# Fitting a nanobody to an ABM domain protein

A proline lies within a helix on this target, an ABM domain-containing protein from Terriglobales. Its ring offers a small nonpolar surface, and the starting nanobody sits over it and the neighboring helices and loop.

Target sequence: MFVLHVELKVKTGLQQALENTYREVFVPAISPQPGFQSANLLRPVEDGADYRLTLVFDNQSLQQAWVATDVHQQVWPQVESQCVGFSAIGYNTV

Starting nanobody: QVQLVESGGGLVQAGGSLRLSCAASGSISKFPMTGWYRQAPGKQRELVAAIFSPGTIIYADSVKGRFTLSRDNAKNTVYLQMNSLKPEDTAVYYCNVYDDEPYWGQGTQVTVSS

Computed backbone of the complex, before any changes:
Amino acid sequence: MFVLHVELKVKTGLQQALENTYREVFVPAISPQPGFQSANLLRPVEDGADYRLTLVFDNQSLQQAWVATDVHQQVWPQVESQCVGFSAIGYNTV
Amino acid sequence: QVQLVESGGGLVQAGGSLRLSCAASGSISKFPMTGWYRQAPGKQRELVAAIFSPGTIIYADSVKGRFTLSRDNAKNTVYLQMNSLKPEDTAVYYCNVYDDEPYWGQGTQVTVSS
């Protein structure tokens, strides 16, 4: 499987808004996508640390196809606007 | 468990219009996402239009300005008004809702003749 880890540097005071956007917009949008397996949004235990979004797809090509969709291009900015920055690293499971 | 029943598909000439309906077994206003996908033969299913909570509507670029998504909460029904239809709109159209997981109707065929 392909696993994407996205570190999210959430804007101060927008933590609950990010969690709401994840549940109400992002998850509904990604859930019917070909090859999508799971998503988790991880809230840090330590105050001030980054959130982590973990996405699992059957393979990297299907994750890249998701990013190229019209729905992703309209949904991701809603997540991104609640962050000061983000970074992503991909992994393959062994 | 959500049940979805689509209707309103059929054969229409290019430039014509159709209105698709999807009746849901639950309260449609409570779903985080409700909309339409379509699949042409040999192609992947693609989003056509969707309403997301709290009210954002998204359209595929290929249908923007021609298709209109609306809903009637009293009837638990979502509508897709399709105007200026083109042969490339030919597909099976699926009603879709999200409620902890995605649910799909059985689909309704739309065929646009040139």
């Amino acid at each position: 499987m392909f696993v994407l880890h996205v570190e999210l540097k959430v804007k101060t005071g927008l933590q609950q808004a990010l969690e709401n956007t994840y549940r109400e917009v992002f998850v509904p949008a990604i859930s019917p996508q070909p090859g999508f397996q799971s998503a988790n949004l991880l809230r840090p235990v330590e105050d001030g640390a980054d959130y982590r979004l973990t996405l699992v797809f059957d393979n990297q090509s299907l994750q890249q196809a998701w990013v190229a969709t019209d729905v992703h291009q309209q949904v991701w900015p809603q997540v991104e606007s609640q962050c000061v920055g983000f970074s992503a690293i991909g992994y393959n499971t062994v | 468990q959500v049940q979805l029943v689509e209707s309103g598909g059929g054969l229409v000439q290019a430039g014509g219009s159709l209105r698709l309906s999807c009746a849901a077994s639950g309260s449609i206003s409570k779903f985080p996402m409700t909309g339409w996908y379509r699949q042409a033969p040999g192609k992947q299913r693609e989003l056509v239009a969707a309403i997301f909570s709290p009210g954002t509507i998204i359209y595929a670029d290929s249908v923007k300005g021609r298709f209109t998504l609306s809903r009637d909460n009293a009837k638990n029904t979502v509508y897709l008004q399709m105007n200026s239809l083109k042969p490339e709109d030919t597909a099976v159209y699926y009603c879709n809702v999200y409620d902890d997981e995605p649910y799909w109707g059985q689909g309704t065929q739309v065929t646009v003749s040139s």

All structures here are computer models, and all outcomes are predicted from them rather than measured. Residues are numbered sequentially along each chain, not by an antibody scheme. Each candidate carries one or two swaps in the binder and is compared with the parent, the best design so far.

## CDR2 and CDR3 along the helices

The first candidate puts leucine in place of Ser53, which grazes the target's Glu24 and Val25, and arginine in place of Ile58, which rests against its Gln74. Compared with the parent, the pair produces looser predicted binding. The model cannot place this binder reliably, and neither swap can be singled out.

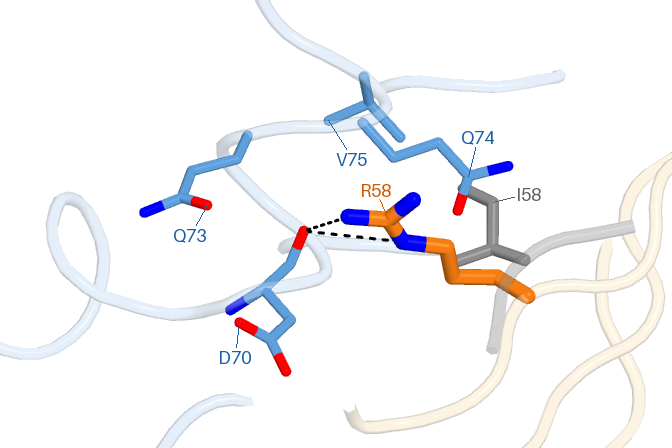
Arginine in place of Ile58 near the target's Asp70, Gln74 and Val75, with the old side chain gray, the new one orange and target residues blue. These views use one predicted model apiece and draw its polar contacts as dashes; the description keeps to bonds found in a majority of the models.

Next comes tyrosine in place of Asn96, which brushes the target's Pro32, with glycine in place of Tyr98, which covers its Val27, Pro28 and Ser31. With both applied, binding is presumably maintained, and the parent stays. Tyr96 hydrogen-bonds to the backbone of Pro28 and leans on the target's Pro32, while Gly98 hardly reaches Pro28. The binder's own Pro32 gains contact with Pro28, and its Phe52 loses it. One tyrosine may be compensating for the other.

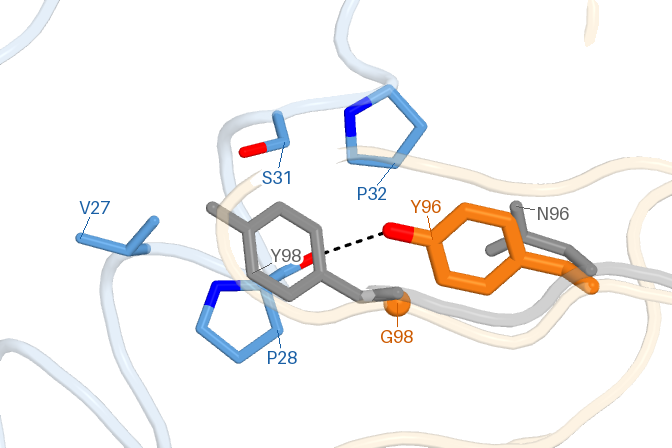
Tyrosine in place of Asn96 and glycine in place of Tyr98, beside the target's Val27, Pro28, Ser31 and Pro32.

Leucine in place of Ile58 alters only the branching of the side chain against the target's Gln74. This variant is thought to leave the binder less able to bind. No dependable pose emerges. Since the two residues are equally large and similarly greasy, shape probably matters here.

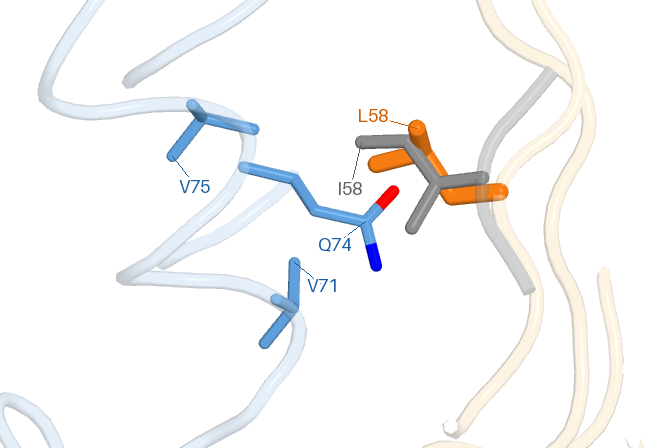
Leucine in place of Ile58, near the target's Val71, Gln74 and Val75.

Glutamine in place of Ile58 sets a polar amide by the same Gln74. If the binder takes it on, engagement will likely be greatly impaired. The pose is again uncertain, but giving up both isoleucine's shape and its nonpolar character may explain the larger loss.

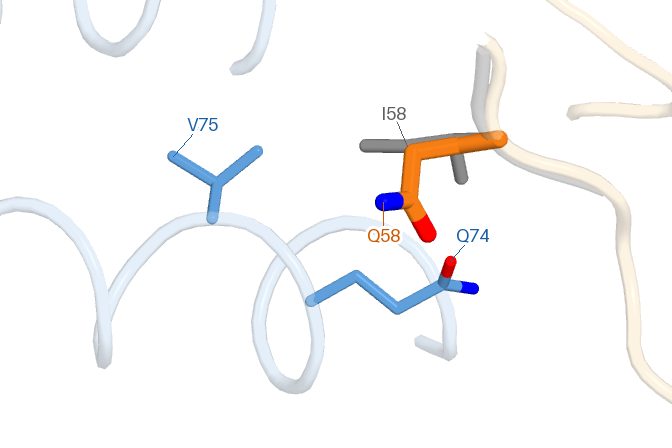
Glutamine in place of Ile58, laid onto the parent's pose beside the target's Gln74 and Val75.

Methionine in place of Phe52, which lies on the target's Val25, Pro28 and Ala29, is paired with glutamate in place of Tyr98, over Val27, Pro28 and Ser31. Together they produce much looser predicted binding, with no trustworthy placement. Removing both rings from a largely nonpolar patch is a plausible cause, though their shares are unknown.

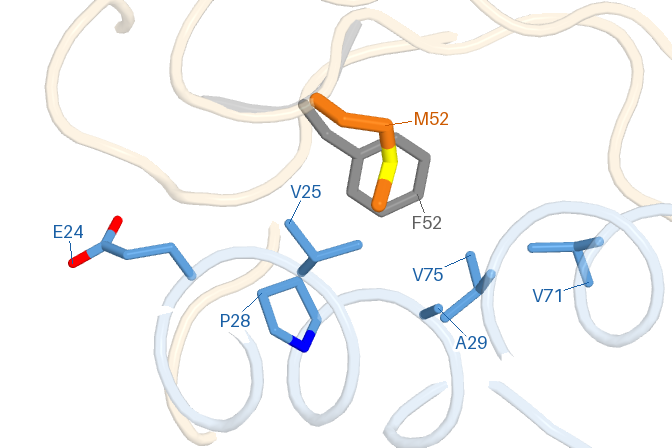
Methionine in place of Phe52, laid onto the parent's pose near the target's Val25, Pro28 and Ala29.

## Around the target's Glu24, Pro28 and Pro32

Serine in place of Asn96 shortens a side chain that only skims the target's Pro32. With this swap applied, binding is presumably enhanced, and the candidate becomes the parent. Ser96 makes no lasting contact with the target, but the binder's Pro32 now meets Pro28. The smaller residue may let its neighbors settle, although that same contact arose with Tyr96 and Gly98 without a net gain.

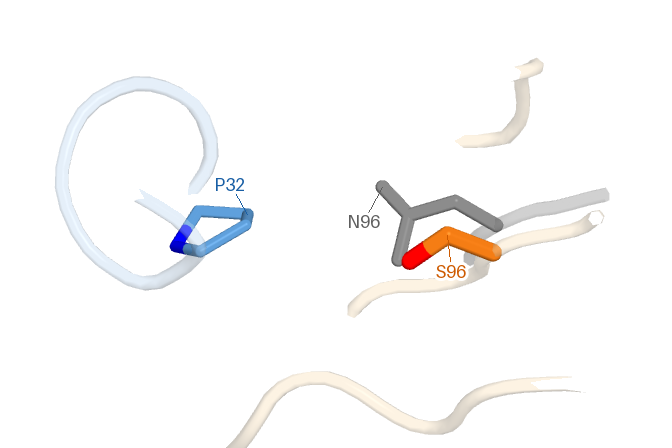
Serine in place of Asn96, near the target's Pro32.

Lysine in place of the binder's Pro32 replaces the ring that now meets the target's Pro28. The variant is thought to be less able to bind. Lys32 touches Pro28 and forms a salt bridge with Glu24, but the binder's Met33 loses Pro28. An exposed salt bridge competes with water and may not repay the loss of proline's rigidity in CDR1.

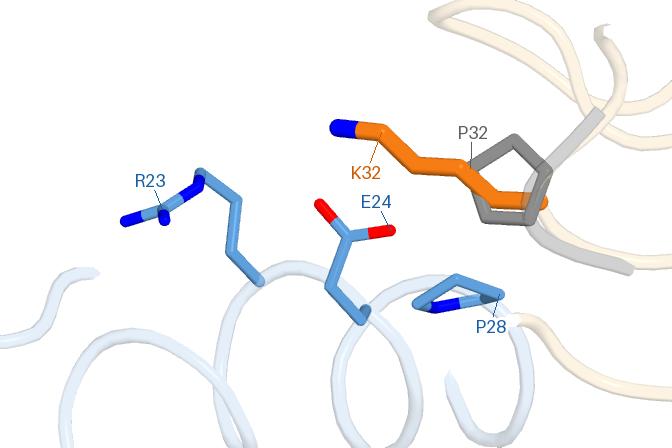
Lysine in place of the binder's Pro32, with the target's Arg23, Glu24 and Pro28.

Another candidate has lysine in place of Ser53 and alanine in place of Pro54, both at the fringe of the target's Glu24. If the binder takes on these swaps, engagement will likely be enhanced, so both are carried forward. Lys53 still only grazes Glu24, and Ala54 has no persistent contact. The binder's Phe52 trades Pro28 and Ala29 for Val75, while its Met33 picks up Ala29. The benefit may come from this repacking or from positive charge near Glu24, and neither swap can claim it alone.

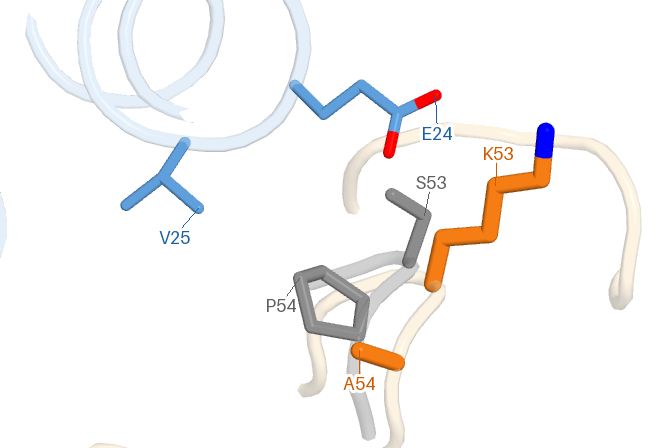
Lysine in place of Ser53 and alanine in place of Pro54, by the target's Glu24 and Val25.

Phenylalanine then goes in place of both Met33, on the target's Pro28 and Ala29, and Tyr98, on its Pro28 and Ser31. Against the new parent, this produces far looser predicted binding. Both rings keep those partners, and Phe98 adds Val27, so the contacts do not explain the drop.

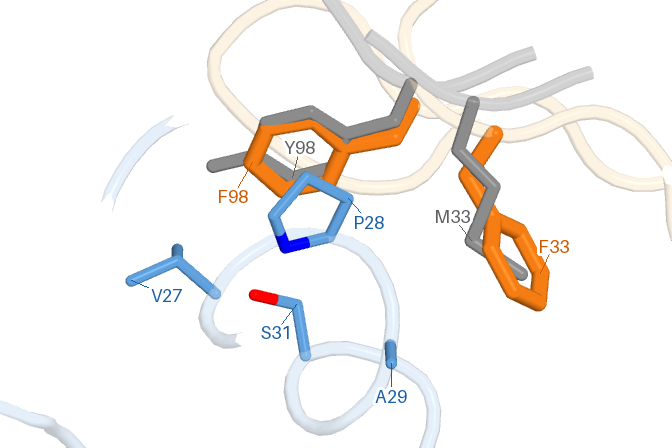
Phenylalanine in place of Met33 and Tyr98, around the target's Val27, Pro28, Ala29 and Ser31.

## The loops across both helices

Lysine returns in place of the binder's Pro32, which in this parent touches the target's Glu24 and Pro28, along with serine in place of Phe52, which spans Val25 and Val75. With these applied, binding is presumably much reduced. The binder docks differently, with Ser52 hydrogen-bonding to Glu24 and Lys32 just reaching Val27. The two original rings may have helped fix its orientation.

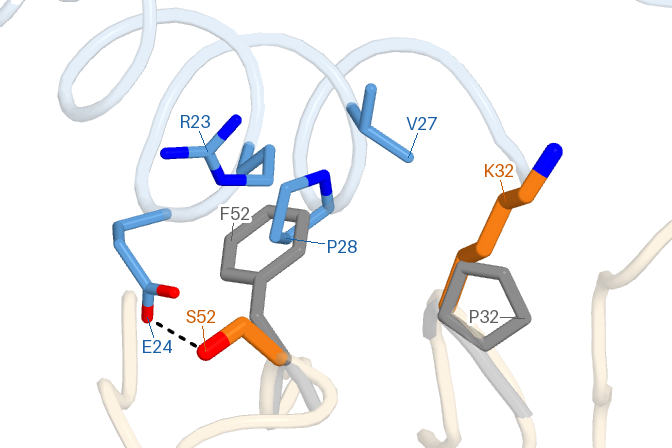
Lysine in place of Pro32 and serine in place of Phe52 near the target's Glu24, Val27 and Pro28, with the parent laid onto the new pose.

Valine in place of Met33 sets a short, branched side chain opposite the target's Pro28 and Ala29. This variant is thought to be far less able to bind. The model finds no convincing pose; valine may lack the reach and flexibility to fit as methionine does.

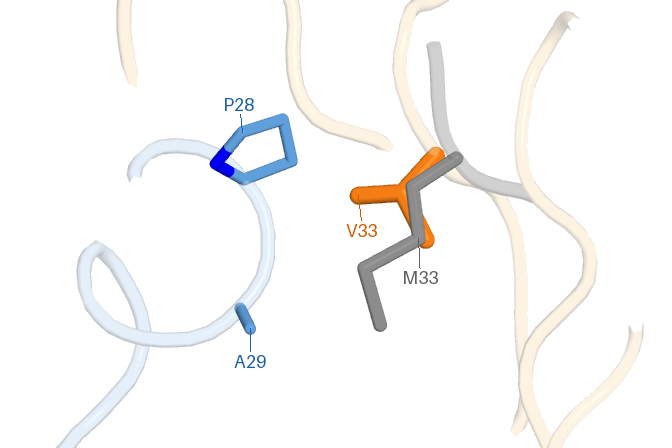
Valine in place of Met33, by the target's Pro28 and Ala29.

Methionine in place of Ile58, beside the target's Gln74, comes with arginine in place of Tyr98, beside its Pro28 and Ser31. If the binder takes on both, engagement will likely be severely impaired. It adopts another pose, with Met58 on Pro28 and Ala29, and Arg98 against Val25 and hydrogen-bonded to Gln78. These new contacts apparently make a poor substitute for the original fit.

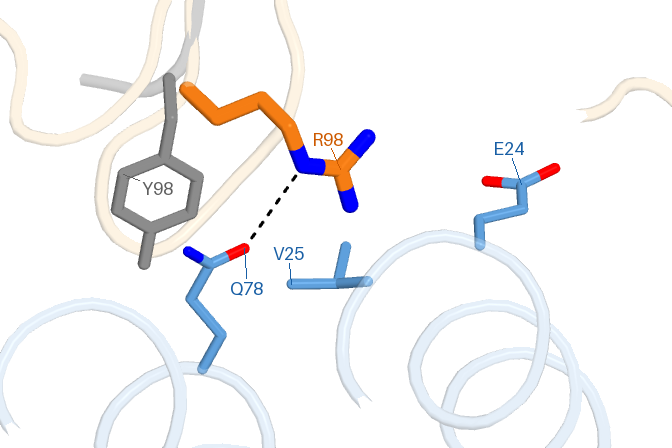
Arginine in place of Tyr98 near the target's Glu24, Val25 and Gln78, with the parent laid onto the new pose.

Lysine in place of Tyr59 changes a residue whose backbone hydrogen-bonds to the target's Gln74. It produces tighter predicted binding and joins the parent. The bond survives, as a backbone bond can when the side chain changes. No new contact explains the gain, though positive charge may suit a region containing the target's Asp70.

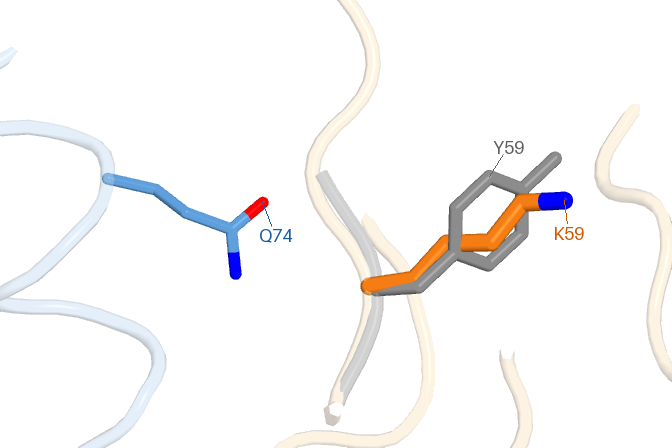
Lysine in place of Tyr59, beside the target's Gln74.

Threonine in place of the binder's Pro32, on the target's Glu24 and Pro28, is combined with isoleucine in place of Tyr98, on Pro28 and Ser31. With these applied, binding is presumably sharply reduced. The pose is unresolved, perhaps because two rings flanking Pro28 go at once.

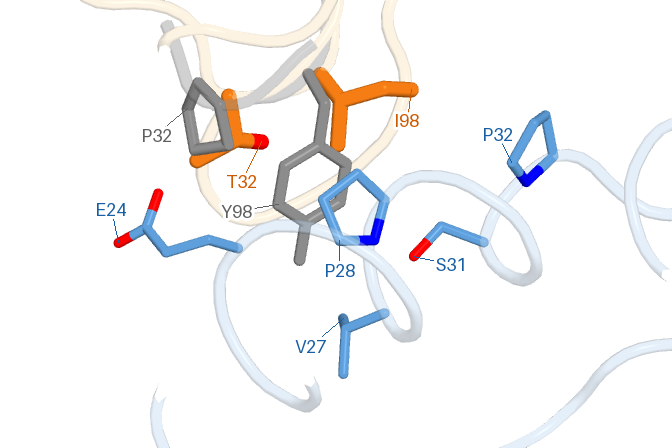
Threonine in place of Pro32 and isoleucine in place of Tyr98, around the target's Glu24, Pro28 and Ser31.

## The nonpolar patch from Val25 to Ala29

Arginine in place of Met33 brings charge to the contact with the target's Pro28 and Ala29. The variant is thought to be much less able to bind. Arg33 lies on Pro28 and hydrogen-bonds to its backbone, but misses Ala29, while the binder's Phe52 exchanges Val75 for Pro28. Sheltering a charge here probably costs more than the bond returns.

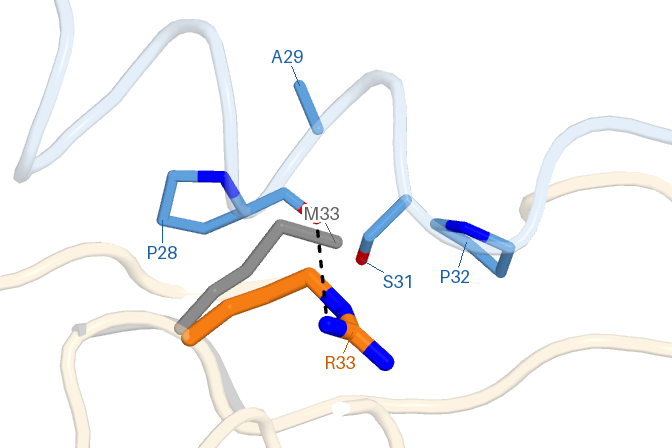
Arginine in place of Met33, with the target's Pro28, Ala29, Ser31 and Pro32.

Tryptophan in place of Met33 offers those same partners, Pro28 and Ala29, a broad ring. If the binder takes it on, engagement will likely be badly impaired. Trp33 keeps both, yet the binder's Gln44 loses the target's Pro34, and Phe52 loses Val75. The extra bulk may prop the interface apart.

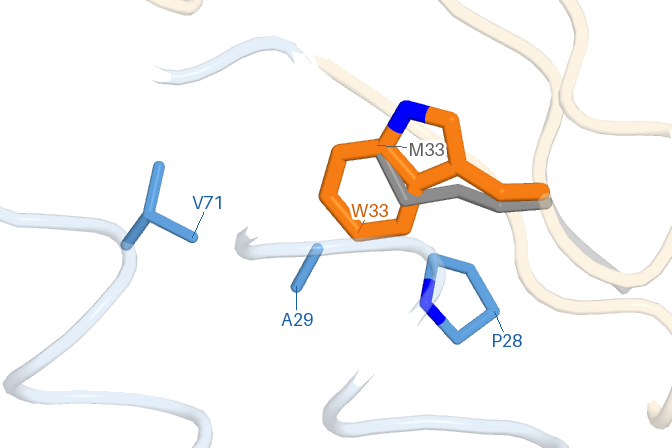
Tryptophan in place of Met33, near the target's Pro28, Ala29 and Val71.

Tryptophan in place of Phe52 enlarges the ring between the target's Val25 and Val75. It produces much looser predicted binding. Trp52 touches Val25 and Ala29 and hydrogen-bonds to the Val25 backbone, and the binder's Arg45 bonds to the backbone of the target's Pro32. However, the Val75 contact disappears and Met33 loses Ala29, suggesting that the larger ring upsets the packing.

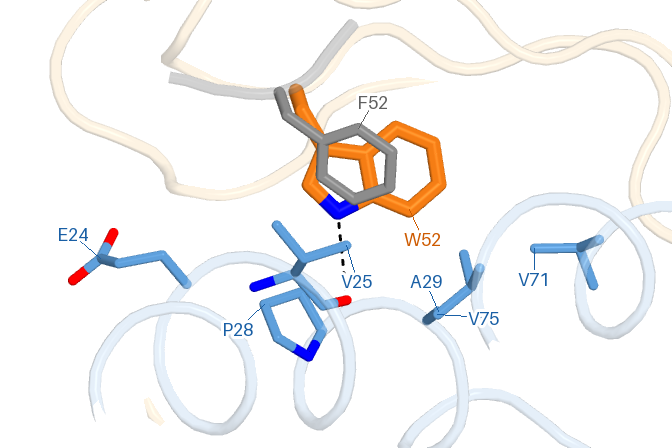
Tryptophan in place of Phe52, among the target's Val25, Ala29 and Val75.

Tyrosine in place of Phe52 adds just a hydroxyl to the ring between those valines. With it applied, binding is presumably greatly reduced. Tyr52 stays on Val25 and hydrogen-bonds to its backbone but, like tryptophan, lets go of Val75. Bridging the two helices seems to matter more than the added bond.

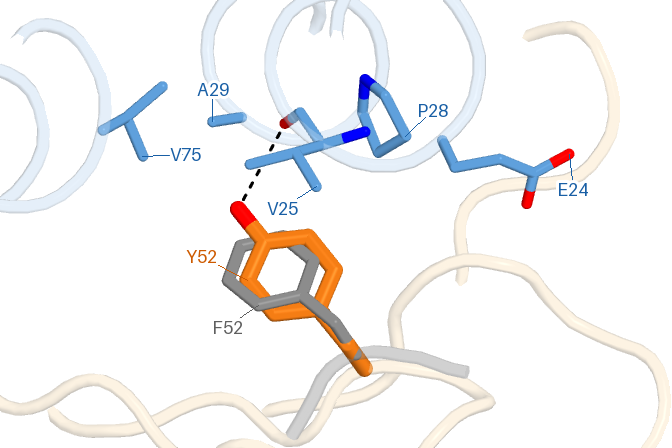
Tyrosine in place of Phe52, among the target's Val25, Ala29 and Val75.

## The whole interface

The best design carries lysine in place of Ser53, alanine in place of Pro54, lysine in place of Tyr59 and serine in place of Asn96. It is predicted to bind far better than the starting nanobody, with a confidently modeled interface.

Final nanobody: QVQLVESGGGLVQAGGSLRLSCAASGSISKFPMTGWYRQAPGKQRELVAAIFKAGTIIKADSVKGRFTLSRDNAKNTVYLQMNSLKPEDTAVYYCSVYDDEPYWGQGTQVTVSS

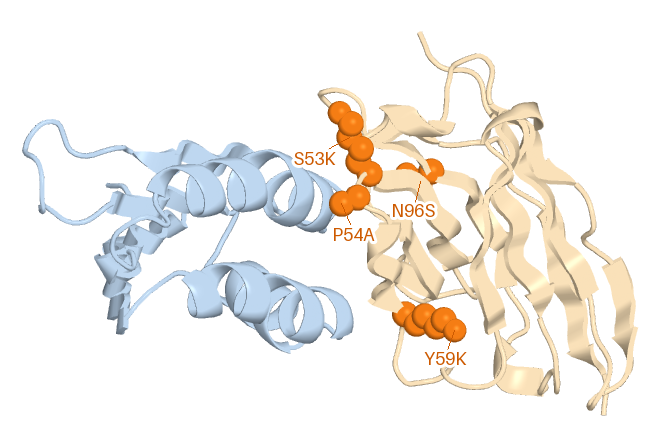
The final complex, with the target pale blue, the binder pale orange and the changed side chains as orange spheres.

The predictions favor a closely fitted, mostly nonpolar center. Around the target's Pro28, that means proline at binder position 32, slender methionine at 33 and tyrosine at 98, whose removal is tolerated only in the candidate with tyrosine at 96. Phenylalanine at 52 links Val25 to Val75, and isoleucine at 58 fits against Gln74. The framework supplies further contacts, untested here: Tyr37 and Trp104 with the target's Pro32, Gln44 with Pro34, Leu47 with Val71, and Asp61 with Asp70 despite their like charges.

The modeled gains come from the margins: a small serine at 96, lysine and alanine together at 53 and 54, and lysine at 59 with its backbone bond intact. The predictions argue against extra bulk or polar groups at 33 and 52, against shortening Met33 or reshaping Ile58, and against trading well-fitted packing for a new hydrogen bond or salt bridge.